# Side-chain chemistry of a minibinder against a Penicillium DUF1993 protein

This site on a Penicillium DUF1993 domain-containing protein poses a mixed chemical problem. A binder must cover hydrophobic side chains on strands and helices while accommodating charged groups and exposed loop backbone, which need partners when they lose their water.

Target sequence: MAHTFYDGTIPVLQSLLRTLTHILQKASNPPTTTTGTTPTSSSSSPSELEATLFAARITPDMYPLPDQIRLATQFAENLAARLTARDPVKFDGSPTTFAQSYERINTVLKALDEADKEFVNGQADVLSPTQVGPGAVIDMSGGAYAHRIVLPNVYFHVTTAYDILRMSGVQIGKRDYYEGFFPQ

Starting minibinder, 89 residues: MSEKAEERLEELKEKMEELIEKYREKAKEQGQLKKNKILLNEDFAILYVALFGDDENVPITEELEKRLKEIVKEFNEKVDEIEEEFKGQ

The predicted pose of the binder on its target:
């Protein structure tokens, strides 16, 4: 009886989004090395670094960093809205700067922070029409939507954002991925 | 429409038909129409997301979206037909 539907959904999304903020903050403010040089050698200004990172992708046929942030935050918002019985905010476009990314993430984090635990716990078995893609509305329980659709997607996109940043020279590791999962 | 999109549409239809037939078999054998319909819908949703969920390799054009809507409509219609066939058993 110690673990509830709330405990496996809302706090997990919060942790993932806090990690996303953390790795982006590391990307925007690279640490000083022992020699006093930054780890990224291809850009000498913050705006050039930002432009380079926000254009980066794993391969040409995968979404770049802005879309990974868009999808992680939109899926988290969709679940937050579903589990609190409201319509989700449909975000317009992908954030293309660090500032826009933090604003997007904080909007969703605020919504998650406001989710009532008792109400969320009541949603696991509630069936409702659920949009899972363009032209696809399918009846799903809150539990299935959370664990079979949304959480896999958010993990995927946060991890992909991590990998894009790591491949681009940002000095992050598994410890940074766990940053959002540490107790506050 | 791309060759990859056509391949994924074919896979969606084939696997959809397998899921629907599994539901028919369970409806005949066990009843439990409401429970098994819920599980079927979940499996179809995951299949849909796996094949067409925001994938740059298979962009969702107007043509593709129309065909996806037709497939989802077909899925729902076939499920309703099975539910009606075994209703009251």

The binder lays its second helix across the site, with further contacts from the following loop and third helix. All structures and outcomes are computed rather than measured, each effect coming from a comparison of predicted interfaces. Every candidate is made from the best design so far, called the parent sequence.

## 1. Tyrosine in place of Asn57

Relative to the parent sequence, tyrosine in place of Asn57 makes the predicted interaction weaker. The binder's loop asparagine rests against target Asp61, whereas tyrosine hardly meets it. The ring may be too bulky to settle there.

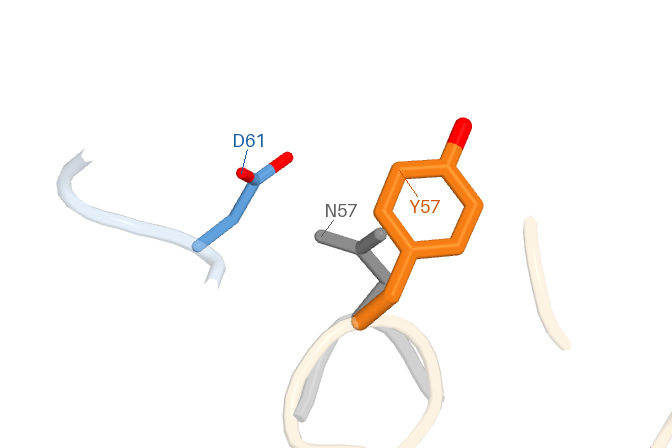
Tyrosine in place of Asn57 near target Asp61, with the old side chain gray, the new one orange and target residues blue. The close-ups each come from a single predicted structure, whose polar contacts are dashed; a bond that most other predictions lack is treated as absent in the text.

## 2. Serine in place of Asn57

Honestly, the model makes serine in place of Asn57 look like a wash. Serine also gives up most contact with target Asp61, so that loss alone is unlikely to explain the tyrosine result. Asn57 stays.

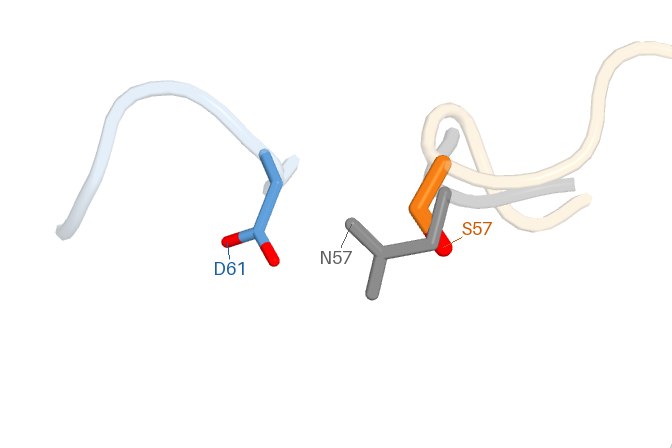
Serine in place of Asn57, beside target Asp61.

## 3. Glycine in place of Asp55

With glycine in place of Asp55, the binder is predicted to hold the target more firmly. The loop aspartate only grazes target Tyr63, but now both Gly55 and binder Asp54 form backbone hydrogen bonds to that residue. Binder Asn41 also bonds to the backbone of target Asp139, while binder Asn57 loses its packing against target Asp61. Glycine's flexibility plausibly lets the loop align its backbone better. The change is carried forward.

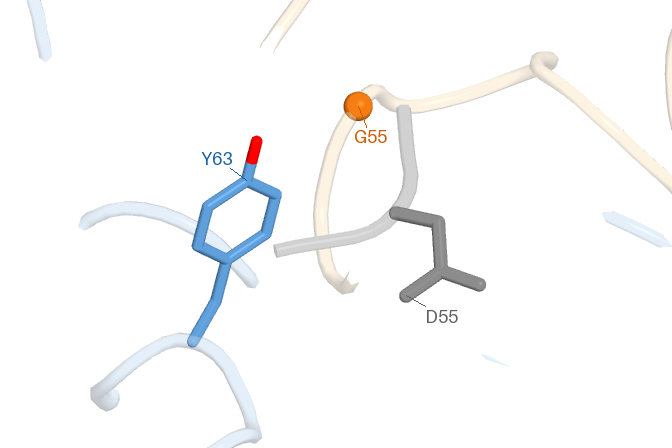
Glycine in place of Asp55, beside target Tyr63.

## 4. Tyrosine in place of Ala45, valine in place of Glu65

A quick pass on tyrosine in place of Ala45 with valine in place of Glu65: the pair seems to hurt predicted binding badly. In the parent sequence, second-helix Ala45 nestles against target Val132 and Met140, and third-helix Glu65 meets target Pro134. The candidate cannot be placed reliably. Crowding at position 45 is a reasonable guess, but neither change is tested alone.

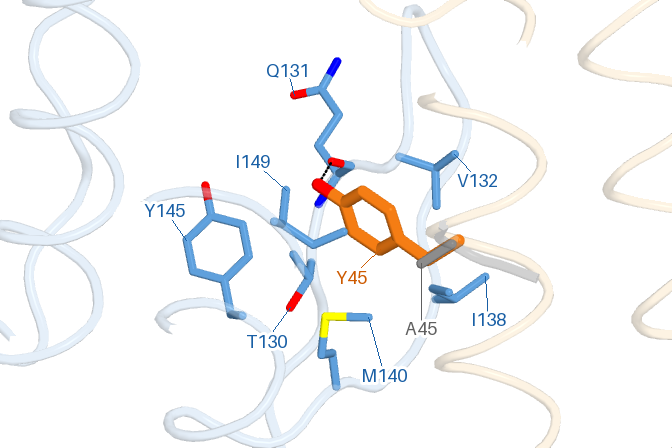
Tyrosine in place of Ala45, among target residues including Val132, Ile138, Met140 and Ile149.

## 5. Asparagine in place of Gly53

Applied to the parent sequence, asparagine in place of Gly53 strongly disfavors modelled binding. This loop glycine only brushes target Pro134, yet replacing it leaves no dependable binding arrangement. Contacts do not explain the loss, though loop shape might.

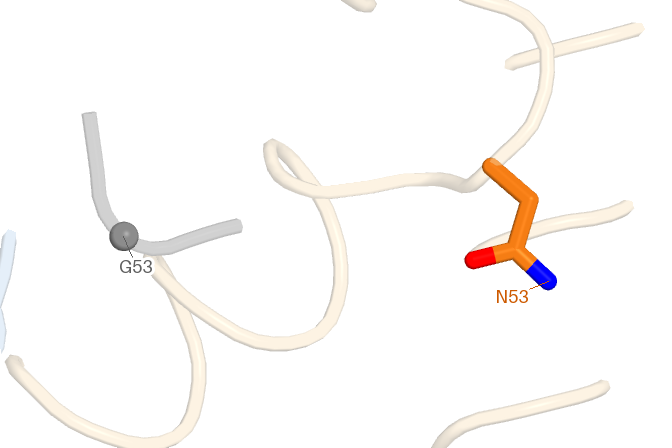
Asparagine in place of Gly53, laid onto the parent's pose, with no target residue close enough to draw.

## 6. Methionine in place of Gly53

The binder bearing methionine in place of Gly53 is expected to engage the target far less tightly than the parent sequence does. Its placement is again uncertain. Since polar and hydrophobic replacements both fare poorly, the loop may depend on glycine's small size or backbone freedom.

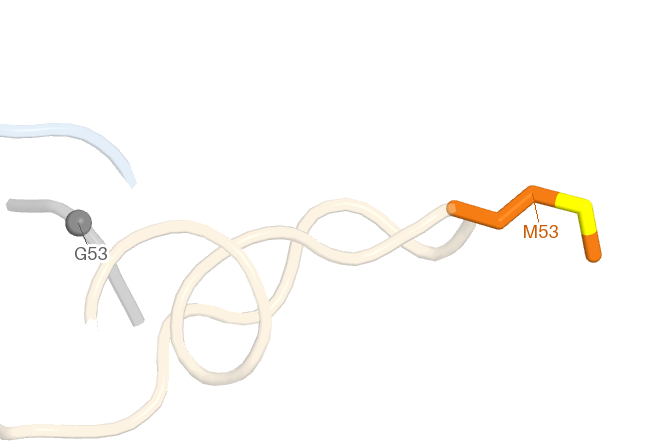
Methionine in place of Gly53, laid onto the parent's pose, with no target residue within drawing range.

## 7. Glutamine in place of Asn41, tyrosine in place of Ile60

Relative to the parent sequence, glutamine in place of Asn41 with tyrosine in place of Ile60 makes the computed interaction neither stronger nor weaker. Helix position 41 still contacts target Ile138 but loses its hydrogen bond to target Asp139, and loop position 60 stays against target Pro134. Binder Glu42 trades its salt bridge with target Arg148 for a hydrogen bond to target Ser141. Gains and losses may cancel, and neither change is kept.

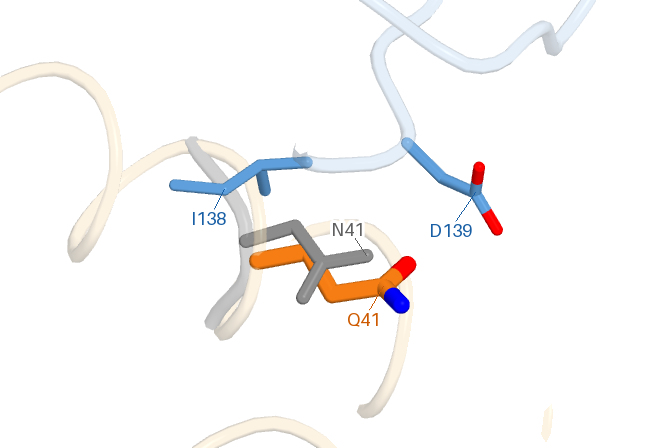
Glutamine in place of Asn41, beside target Ile138 and Asp139.

## 8. Phenylalanine in place of Glu42

Frankly, phenylalanine in place of Glu42 looks like a large step backward in the prediction. The ring still lies against target Ala144 and Arg148 but cannot pair with the arginine's charge. Its helix neighbor Asp43 also loses a salt bridge to that arginine, and binder Asp54 loses packing against target Tyr63 and Leu71. Covering a positive charge without a counterion is probably costly.

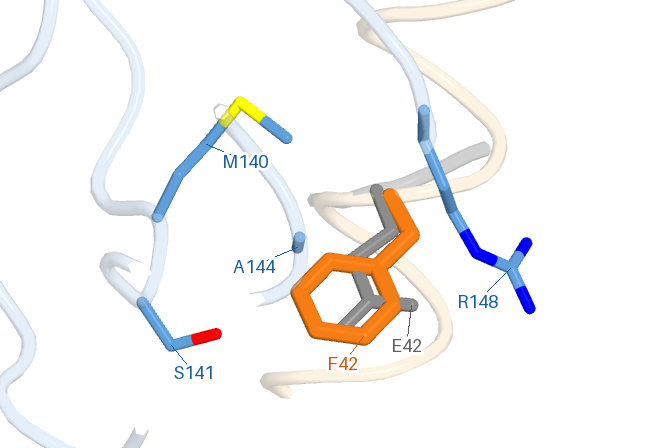
Phenylalanine in place of Glu42, with target Met140, Ser141, Ala144 and Arg148.

## 9. Valine in place of Ile46

With valine in place of Ile46, the modelled binder holds the target more firmly. One carbon smaller, this second-helix residue still leans on target Arg148. Binder Glu56 gains a hydrogen bond to target Gln68, while binder Asn41 loses its bond to target Asp139 and binder Glu42 packs less against the arginine. The reduced bulk may let helix and loop settle differently. Valine joins the parent sequence.

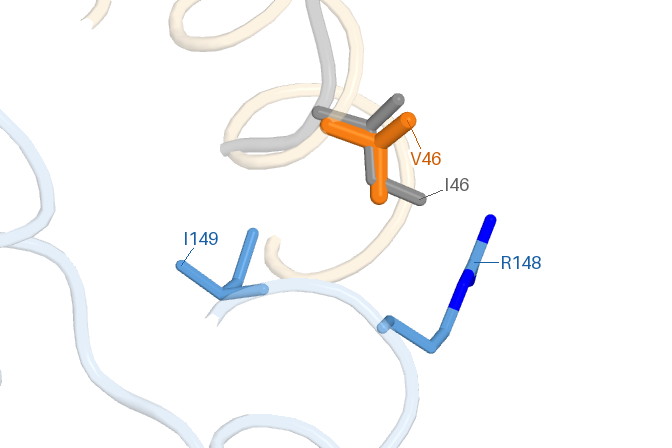
Valine in place of Ile46, beside target Arg148 and Ile149.

## 10. Threonine in place of Ile38, lysine in place of Asp80

A quick look at threonine in place of Ile38 with lysine in place of Asp80: predicted binding seems unchanged. On the second helix, threonine only skims target Leu127, where isoleucine sits snugly. Third-helix position 80 has no lasting target contact either way. Binder Asn41 regains its bond to target Asp139, perhaps compensating. The pair is not kept.

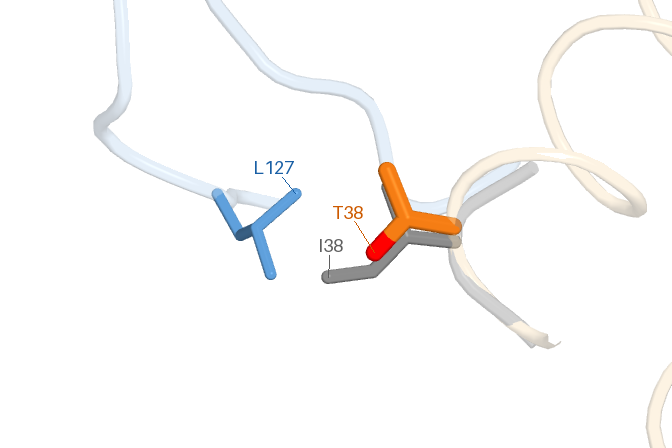
Threonine in place of Ile38, near target Leu127.

## 11. Leucine in place of both Phe44 and Gly53

Applied to the parent sequence, leucine in place of both Phe44 and Gly53 disfavors predicted binding. Helix position 44 keeps its contact with target Ile138, and binder Leu53 reaches target Phe75, but binder Ala45 and Val49 both lose target Val132. This fits the earlier sensitivity at position 53, although removing the aromatic ring may contribute.

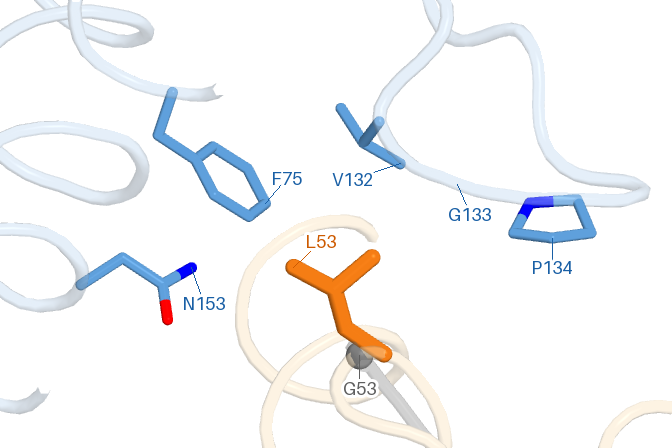
Leucine in place of Gly53, with target Phe75, Val132, Gly133, Pro134 and Asn153.

## 12. Lysine in place of Asp80

The binder bearing lysine in place of Asp80 is predicted to engage the target about as tightly as the parent sequence does. Neither side chain makes sustained target contact, which probably explains why reversing the charge matters little. Binder Tyr48 adds packing against target Pro134 without evident benefit, and Asp80 stays.

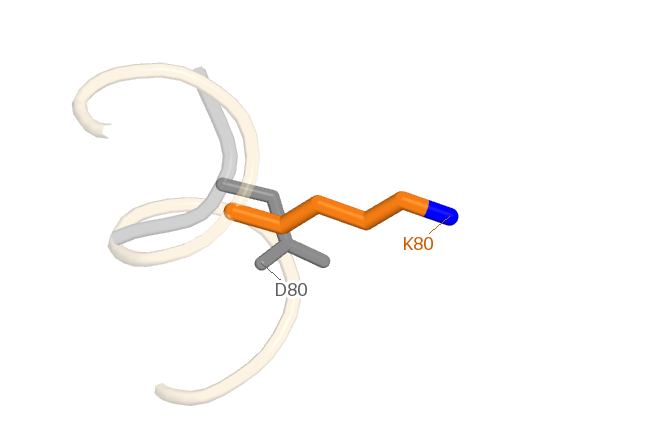
Lysine in place of Asp80, with no target residue near enough to draw.

## 13. Threonine in place of Asn57

Relative to the parent sequence, threonine in place of Asn57 leaves the computed interaction about equally strong. By now the asparagine hydrogen-bonds to the backbone of target Asp61. Threonine loses that bond, and binder Glu56 loses its bond to target Gln68. The contacts do not explain why this costs so little. Asparagine stays.

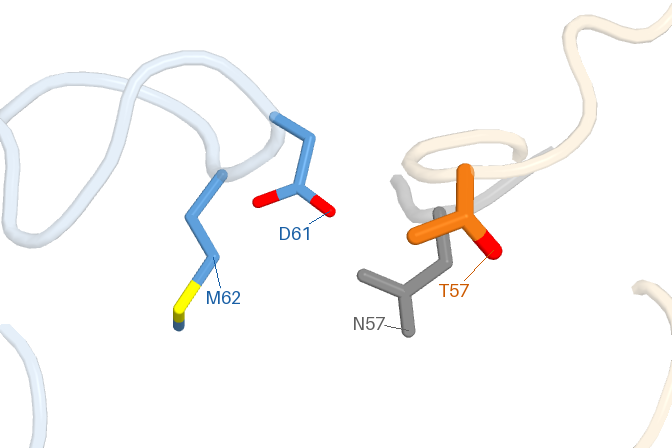
Threonine in place of Asn57, near target Asp61 and Met62.

## 14. Threonine in place of Ile38, glutamine in place of Asn76

Honestly, threonine in place of Ile38 with glutamine in place of Asn76 looks like an improvement in the model. Binder Thr38 maintains contact with target Leu127, while third-helix position 76 only grazes target Val137 before and after. Binder Glu42 gains hydrogen bonds to both the backbone and side chain of target Ser141, a possible source of the gain. Threonine brings no benefit in candidate 10, so glutamine or the combination may matter, but glutamine is never tested alone. Both changes are carried forward.

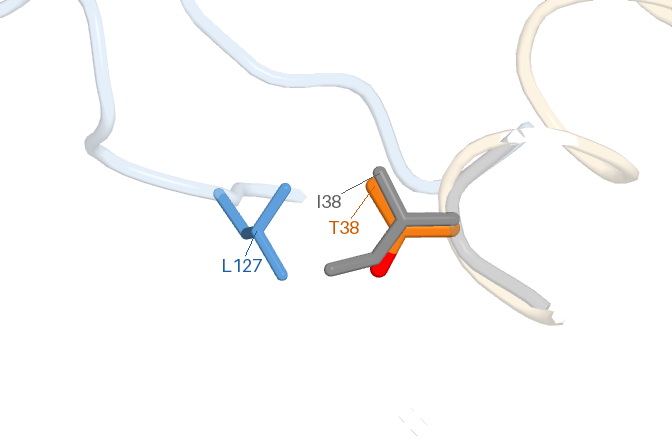
Threonine in place of Ile38, beside target Leu127.

## 15. Lysine in place of Thr38

With lysine in place of Thr38, the binder is expected to hold the target about as firmly. Lysine preserves the contact with target Leu127, presumably through its hydrocarbon stem. Binder Glu42 leaves target Ser141 and Met140 for a salt bridge with target Arg148, apparently an even exchange. Threonine stays.

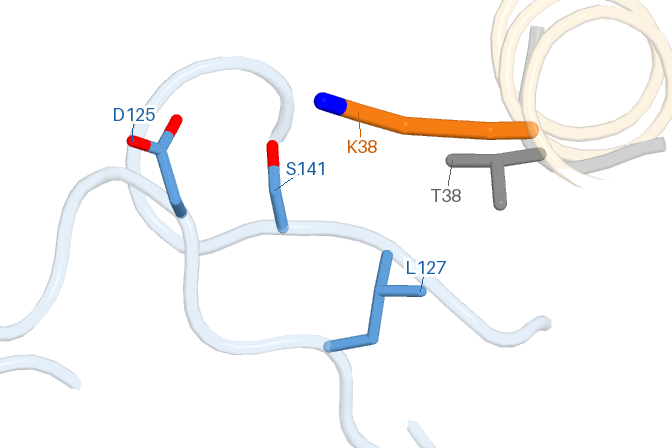
Lysine in place of Thr38, with target Asp125, Leu127 and Ser141.

## 16. Alanine in place of Asp43

A quick pass on alanine in place of Asp43: it seems to hurt modelled binding. The aspartate forms a salt bridge from the second helix to target Arg148, whereas alanine makes no consistent contact. Binder Glu42 takes over the arginine but gives up both bonds to target Ser141, suggesting that one carboxylate cannot serve both partners here.

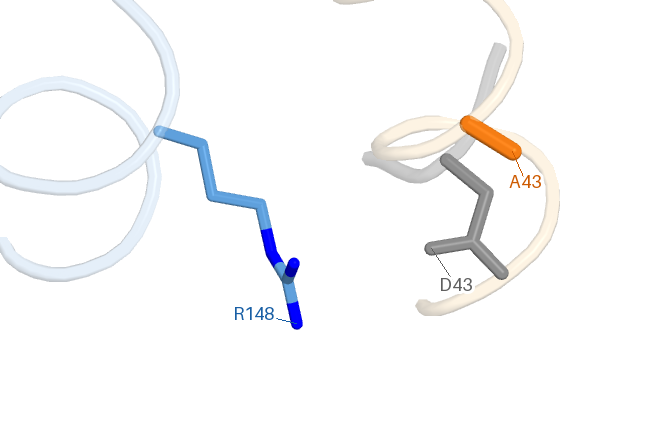
Alanine in place of Asp43, near target Arg148.

## 17. Leucine in place of Val46, isoleucine in place of Glu65

Applied to the parent sequence, leucine in place of Val46 with isoleucine in place of Glu65 strongly disfavors predicted binding. Binder position 46 shifts from target Arg148 to Ile149, and position 65 goes from brushing target Gly135 to resting on Pro134. Binder Glu42 again exchanges target Ser141 for the arginine. Leucine's different branching may unseat the helix, but the two changes cannot be separated.

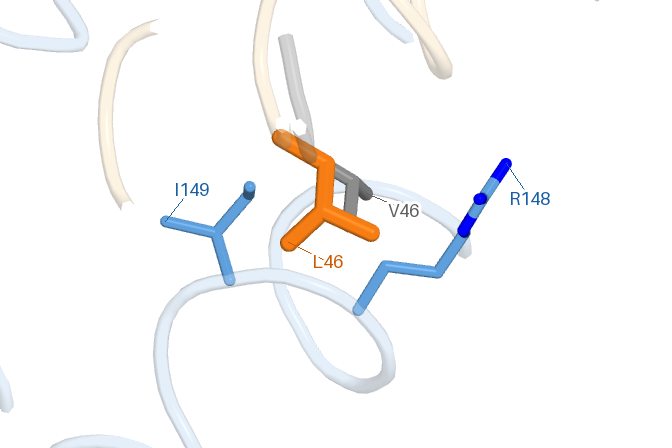
Leucine in place of Val46, beside target Arg148 and Ile149.

## What the predictions favor

The best design is candidate 14, carrying Thr38, Val46, Gly55 and Gln76. It is predicted to bind far better than the start, and its interface is modelled with confidence.

Final sequence: MSEKAEERLEELKEKMEELIEKYREKAKEQGQLKKNKTLLNEDFAVLYVALFGDGENVPITEELEKRLKEIVKEFQEKVDEIEEEFKGQ

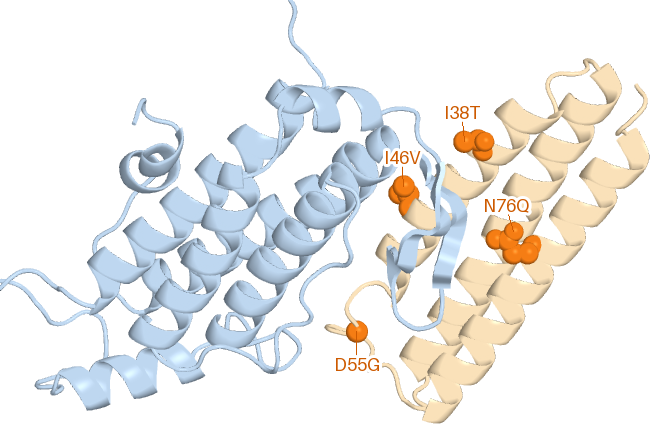
The final complex, with the target pale blue, the binder pale orange and side chains that differ from the start as orange spheres.

The predictions favor a closely fitted hydrophobic face on the second helix. Binder Phe44, Ala45 and Val49 together cover target Val132, Ile138, Met140 and Ile149, while binder Tyr48 hydrogen-bonds to the backbone of target Pro134. Compact valine suits position 46. Two acidic side chains belong alongside it, with Asp43 pairing with target Arg148 and Glu42 bonding to target Ser141 or the same arginine.

In the binder's loop, glycine is favored at 53 and 55, the latter allowing backbone hydrogen bonds to target Tyr63. Position 57 accepts small polar residues, position 38 tolerates threonine or lysine, and position 80 takes either charge.

The predictions argue against replacing Gly53, removing either acid, or placing an aromatic ring at 42 or 57. Tyrosine at 45 and leucine at 46 are also suspect, although each is tested only with a hydrophobic replacement of Glu65, which could itself be responsible.